# A nanobody against a Methanosarcina pilin-domain protein

The target was an archaeal type IV pilin N-terminal domain-containing protein from Methanosarcina, possibly a single domain of it: MNSIDTPADSTHISVEEWVDAPSNTIYLRHVGGEPIYTKDLKINVNIDGETHVYSSANISENLGGKSFWELADVIEINTSKEWGRSVPDEDNVDVKLIDTESREVLPKCRISFSP

The starting binder was a 119-residue nanobody: QVQLQESGGGLVQAGGSLRLSCAASGIIFSINSVAWYRQTPGKQRERIAIILSRGRTGYVDSVKGRFTISRDDAKNTMYLQMNSLIPEDTAVYYCNLSDYGGVTQREFWGRGTQVTVSS

This is the structural model for those sequences.
Amino acid sequence: MNSIDTPADSTHISVEEWVDAPSNTIYLRHVGGEPIYTKDLKINVNIDGETHVYSSANISENLGGKSFWELADVIEINTSKEWGRSVPDEDNVDVKLIDTESREVLPKCRISFSP
Amino acid sequence: QVQLQESGGGLVQAGGSLRLSCAASGIIFSINSVAWYRQTPGKQRERIAIILSRGRTGYVDSVKGRFTISRDDAKNTMYLQMNSLIPEDTAVYYCNLSDYGGVTQREFWGRGTQVTVSS
């Protein structure tokens, strides 16, 4: 093995996540790890216990038609526009990145901005 | 010690083809993303093709349809097939491996191979 990991070595992604409550927008910036093929990705956003899906097509369009979500790219999810849902604060939002081919949650390392 | 060695560059007439190779030692391609970059003097290196650990490929628009990245995991070697070459493809081409498996991300680079396309 070239590295020390869990027994099932997997791709890691580092994501900077933040919320702008006044605009009802969740931001996801790719800040490390392998580029993610957008057709293999969907995002489950849980807000106060309710799960909403941001599809692969939504992600690709959000990224200007790019095939990959990669370093420095930001996905912006306007929850009121997408789902008619306000975002209360970061503590009540859980984001899961889902591999649509395997249907597994992608392991991610969440990185947040300091206030 | 990780080493990446490019080969297959050279002088070619416009419209011609070349196949670049990148052989790796000390690290395994199949569990990492590997990419080809190119650089002209005075400009930043540009990633032109990538193949992800799971096999998905991506290209910049300027080479889409003309270049094909592939790898042979048994030989621990990556390739770039370059067809329909134009003078704007003249550059030094670099092999890159990005290792995301450890605590910190590591990048490795080959020494580069010159491709010169004459009109």

The site lay mostly in target loops, at Ser10, Thr11, Gly33, Glu34, Pro35, Tyr37, Asp40, Ser67, Phe68, Glu70 and Glu101, with Asp99 on a strand. Numbering ran sequentially along each chain, without an antibody scheme.

All structures and effects on binding were computed, and none was measured. Each variant was compared with the reference, the best design up to that point. Mutated residues and CDRs always belonged to the binder.

## CDR2 and CDR1

Gly58Asp changed CDR2 of the starting design, which had no reliable pose from which to read contacts. Judged against that design, it conferred improved predicted binding and became the reference. Asp58 hydrogen-bonded to target Ser67 and packed against Ser67 and Phe68, probably providing an anchor that glycine could not.

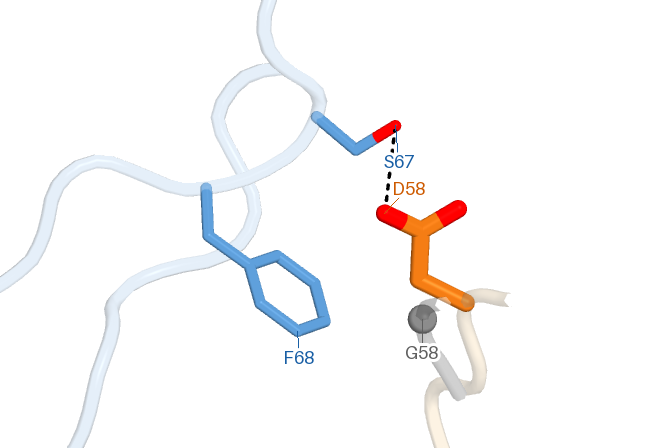
Gly58Asp beside target Ser67 and Phe68, with the old residue in gray, the new in orange and the target's residues in blue. In every panel, a dashed line is a polar contact in that particular model; the discussion ignores those that don't recur across predictions.

Arg56Asp replaced a CDR2 arginine that lay against target Tyr37 and formed salt bridges with Asp40 and Glu101. Predicted affinity was compromised. The variant could not be placed confidently, plausibly because reversing the charge turned attraction to these acids into repulsion.

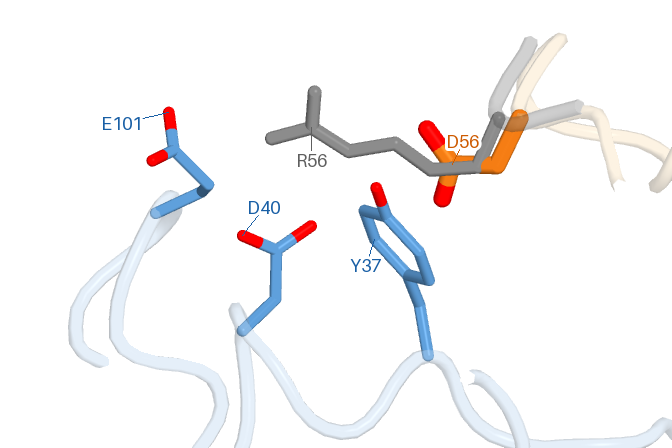
Arg56Asp with target Tyr37, Asp40 and Glu101.

Phe29Ser altered a CDR1 residue with no stable target contact. It was predicted to be strongly affinity-enhancing and joined Asp58 in the reference. The pose shifted, but Ser29 made no stable contact either, so direct interactions did not explain the gain.

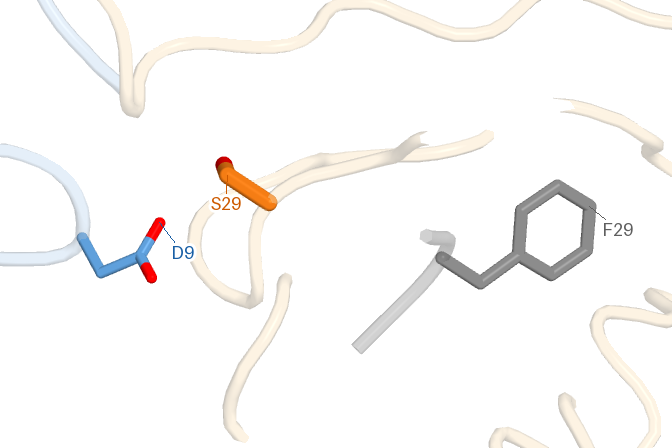
Phe29Ser near target Asp9, with the old binder overlaid on the new pose.

Thr57Ile changed a CDR2 residue that only grazed target Phe68. Under this mutation, modelled affinity moved sharply downward, and no reliable pose remained. Threonine's hydroxyl or smaller size may have supported the loop, though its faint contact explained little.

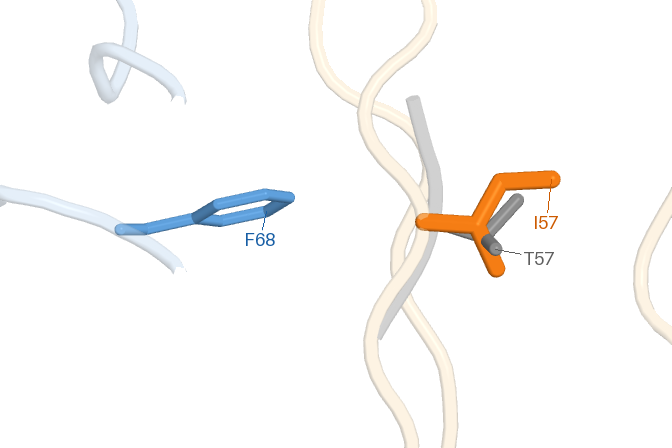
Thr57Ile near target Phe68, with the variant overlaid on the earlier pose.

## Around the target's Glu34 and Pro35

Ile31Asp replaced a CDR1 side chain resting on target Asp9, Ser10 and Glu34. It conferred greatly diminished predicted binding. Asp31 packed against Thr11 but brought its negative charge near Glu34, a likely source of repulsion. The binder's Tyr100 also lost contact with target Pro35.

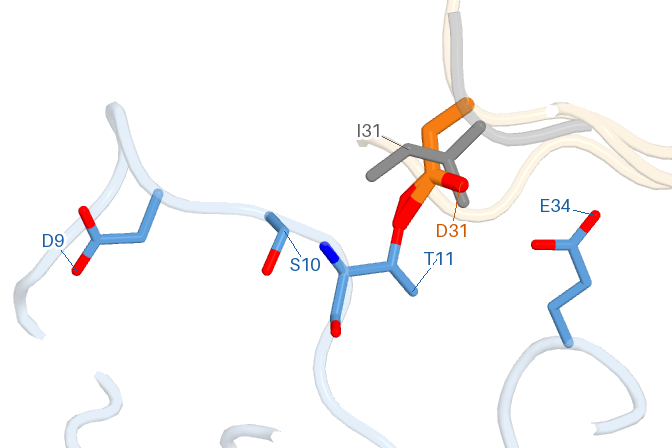
Ile31Asp with target Asp9, Ser10, Thr11 and Glu34.

Tyr100Arg exchanged the CDR3 ring that covered target Gly33, Glu34 and Pro35. Predicted affinity was severely compromised, and the pose became uncertain. Even beside a glutamate, a flexible cation apparently could not substitute for a broad ring lying on glycine and proline.

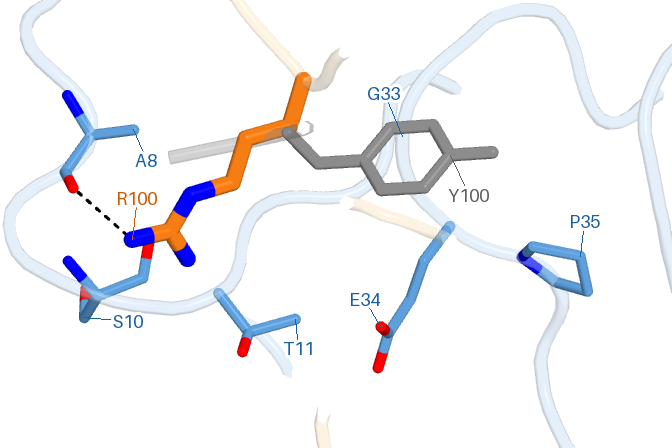
Tyr100Arg with target Ala8, Ser10, Thr11, Gly33, Glu34 and Pro35.

Leu52Ile rearranged a CDR2 side chain that touched target Glu34, Pro35 and Phe68. It was modelled as affinity-enhancing and was carried forward with Asp58 and Ser29. Ile52 kept Glu34 and Phe68 but gave up Pro35. Since it gained no partner, the benefit may have come from branching nearer the backbone, which could steady the loop.

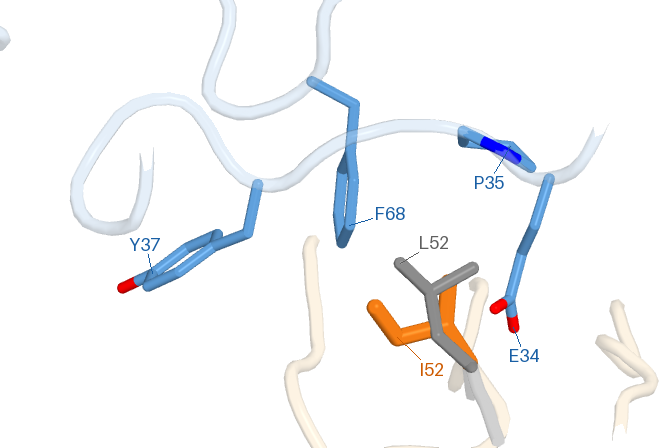
Leu52Ile with target Glu34, Pro35, Tyr37 and Phe68.

Ile28Leu made the opposite swap in CDR1, at a residue without a lasting target contact. Computed affinity fell steeply. Leu28 also stayed clear of the target, while the binder's Ile31 lost its packing on target Ser10. A change in loop shape was possible, but the contacts left the size of the drop unexplained.

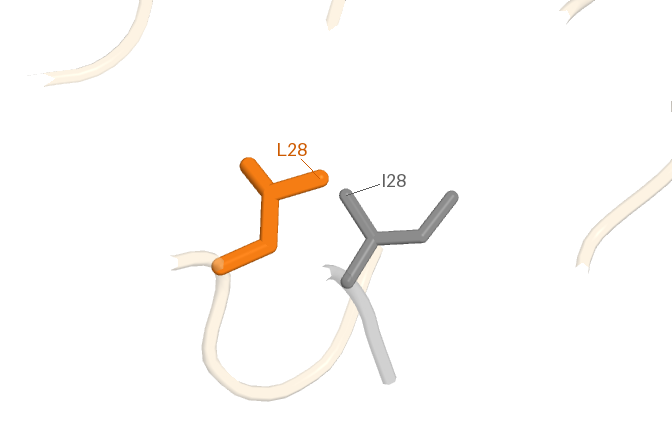
Ile28Leu, with no target residue close enough to be drawn.

## The target's Phe68 and Gly33 loops

Asp58Tyr removed the carboxylate that hydrogen-bonded to target Ser67 and sat against Ser67 and Phe68. Relative to the reference, it conferred diminished predicted binding. In a different pose, Tyr58 packed on Tyr37 and Phe68 and hydrogen-bonded to Asp40. These contacts apparently did not make up for losing the Ser67 anchor.

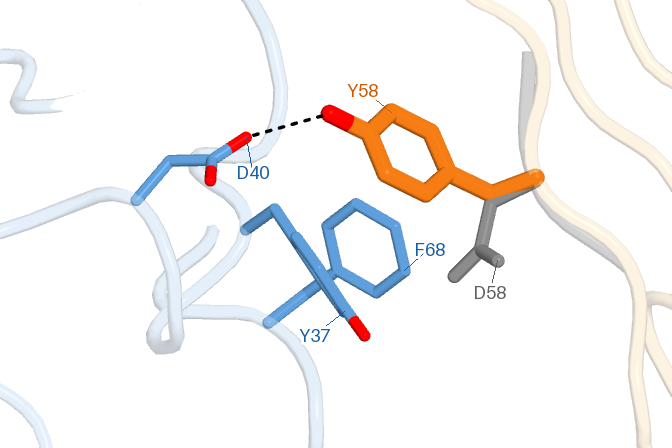
Asp58Tyr with target Tyr37, Asp40 and Phe68, the old binder overlaid on the new pose.

Tyr100His put a smaller ring in place of the one spanning target Gly33, Glu34 and Pro35. Predicted affinity was badly compromised. The pose shifted and His100 packed on target His12 instead. Binder Asn32 reached target Glu34 and binder Gln105 settled on Gly33, while binder Ile31 left Ser10. Aromatic character alone seemed insufficient to hold tyrosine's place.

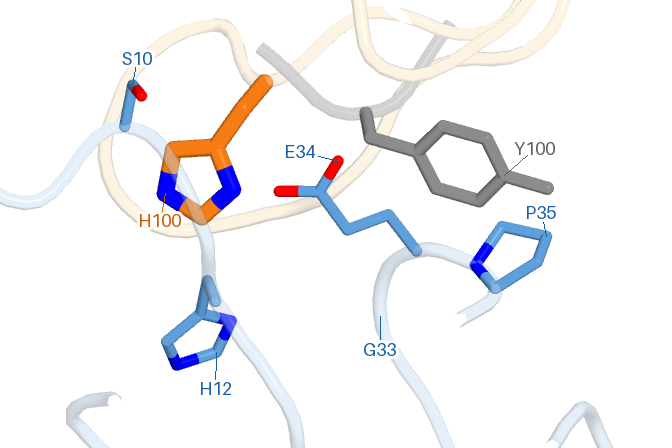
Tyr100His with target Ser10, His12, Gly33, Glu34 and Pro35.

Ile31Ala trimmed the side chain then touching target Ser10 and Glu34. It was predicted to be roughly affinity-neutral, and the reference kept isoleucine. Ala31 made no persistent contact, so this packing appeared dispensable. The earlier aspartate had therefore probably suffered from its charge more than from lost bulk.

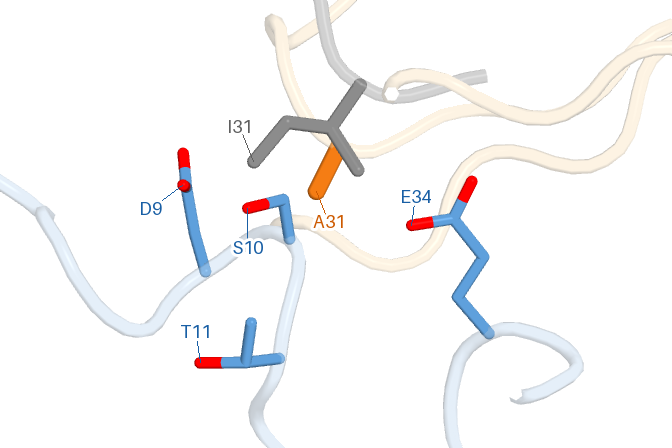
Ile31Ala with target Asp9, Ser10, Thr11 and Glu34.

Gln105Ser shortened a CDR3 residue that just brushed target Gly33. Modelled affinity moved far downward, and no dependable pose was found. So marginal a contact could hardly account for this, although glutamine may have helped organize CDR3.

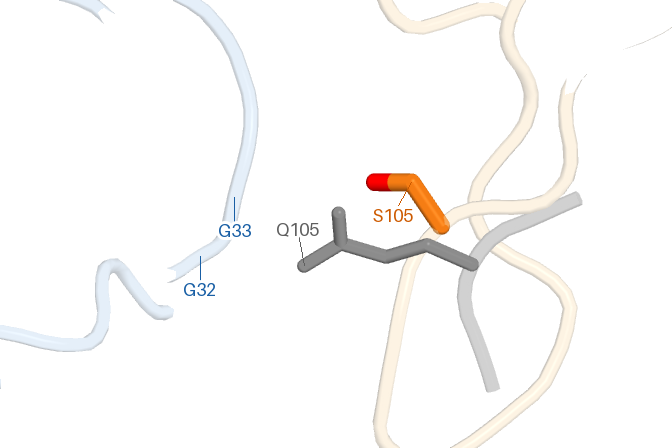
Gln105Ser near target Gly32 and Gly33, with the variant overlaid on the earlier pose.

Thr57Ile was tried again, now with Ile52 present and the threonine lightly touching target Tyr37 and Phe68. It conferred much weaker predicted binding and again left the pose unresolved. The repeat suggested that nearby aromatic rings were not enough to make a greasier side chain fit here.

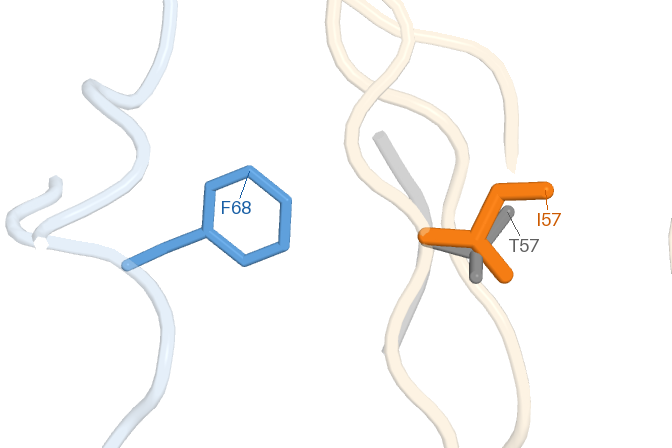
Thr57Ile near target Phe68, with the variant overlaid on the earlier pose.

## CDR2 and CDR3 beside the target's Glu34

Ser53Asp changed a CDR2 serine that hydrogen-bonded to target Glu34, including through a backbone interaction. Predicted affinity was heavily compromised. The bonds disappeared, and Asp53 placed a like charge beside Glu34, probably replacing attraction with repulsion. Binder Ile52 also lost Glu34, and binder Ile31 lost Ser10.

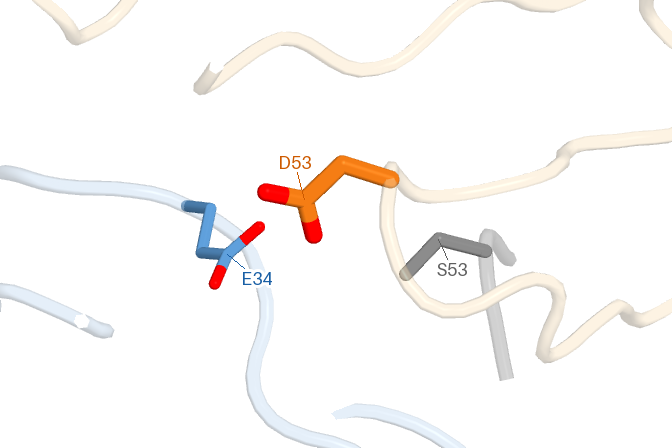
Ser53Asp with target Glu34.

Tyr100Thr swapped the ring over target Gly33, Glu34 and Pro35 for a short hydroxyl-bearing side chain. It was computed to be strongly affinity-reducing. In a shifted pose, Thr100 only skimmed Gly33, suggesting that a hydroxyl without the ring was inadequate. Binder Asn32 moved onto target Gly33 and Glu34 and binder Ser33 onto Pro35, while binder Ile31 left Ser10.

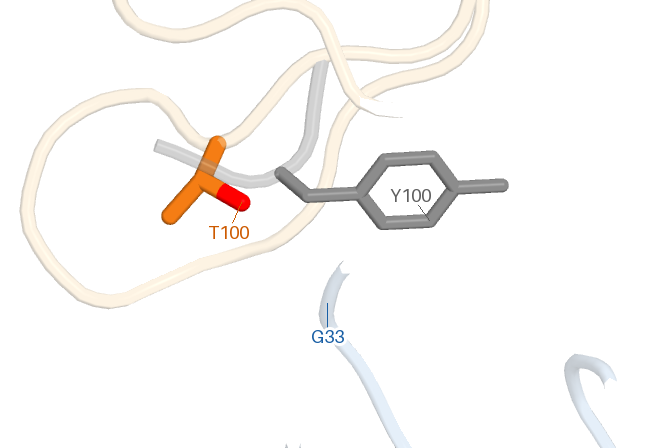
Tyr100Thr near target Gly33, with the old binder overlaid on the new pose.

Tyr100Asp replaced the same ring, and its packing on target Gly33 to Pro35, with a small acid. Expected affinity dropped sharply. The pose shifted, leaving Asp100 in faint contact with target His12. Binder Asn32 gained target Glu34, and binder Ser33 and Ile52 gained Pro35, but binder Ile31 lost Ser10 and binder Arg54 lost its salt bridge to Asp40. Loss of tyrosine's broad surface was the likeliest cause common to all the replacements here.

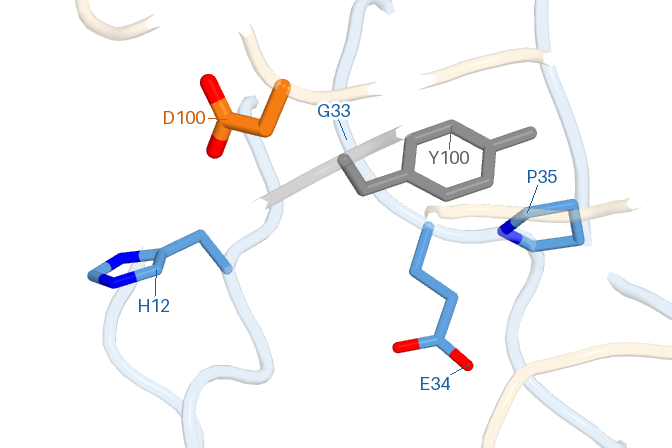
Tyr100Asp with target His12, Gly33, Glu34 and Pro35.

Gly101Phe added bulk at a CDR3 position with no consistent target contact. It conferred greatly diminished predicted binding. Phe101 found no stable partner. Binder Asn32 gained target Glu34, and binder Ser33 and Ile52 gained Pro35, but binder Ile31 left Ser10. Target Glu34 also lost its backbone hydrogen bond with binder Ser53 and its packing with Tyr100. Glycine's small size or flexibility may have let the neighboring tyrosine seat properly.

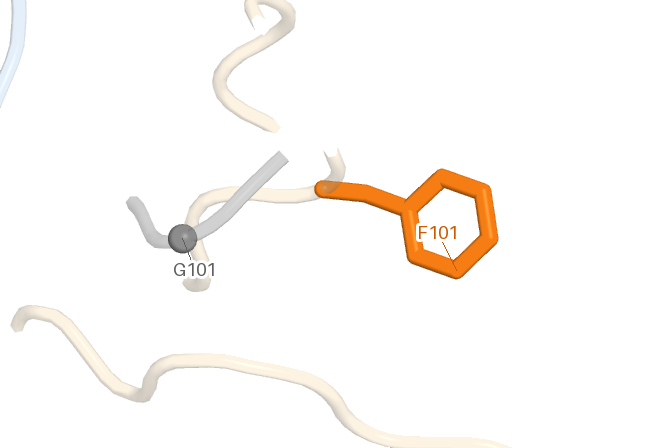
Gly101Phe, with the old binder overlaid on the new pose and no target residue close enough to be drawn.

## The interface as a whole

The best design carried Phe29Ser, Leu52Ile and Gly58Asp: QVQLQESGGGLVQAGGSLRLSCAASGIISSINSVAWYRQTPGKQRERIAIIISRGRTDYVDSVKGRFTISRDDAKNTMYLQMNSLIPEDTAVYYCNLSDYGGVTQREFWGRGTQVTVSS

Its predicted binding was far better than that of the start, although the modelled interface was only moderately confident.

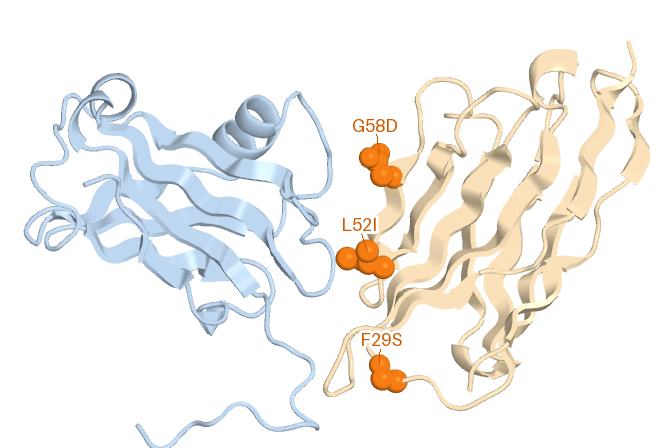
The final complex, with the target in pale blue, the binder in pale orange and the side chains that differ from the start as orange spheres.

The predictions favored a binder led by CDR2, with positive charge facing the target's acids. Arg56 paired with target Asp40 and Glu101 while lying against Tyr37 and Phe68. Arg54 paired with target Asp40 and Asp99, and framework Arg47 with Glu70, though neither arginine was mutated. Target Phe68 took hydrophobic packing from Ile52 and the untested Ile50. Position 58 preferred a short hydrogen-bond acceptor for target Ser67, position 53 a neutral hydrogen-bond donor for Glu34, and position 100 a tyrosine across Gly33 to Pro35.

Among binder residues making little or no contact, the predictions favored serine at 29 and keeping Ile28, Thr57, Gly101 and Gln105, while position 31 accepted isoleucine or alanine. They argued against acids at 31, 53 and 56, which faced target carboxylates, against added bulk at 57 and 101 or a tyrosine at 58, and against every tested replacement of Tyr100.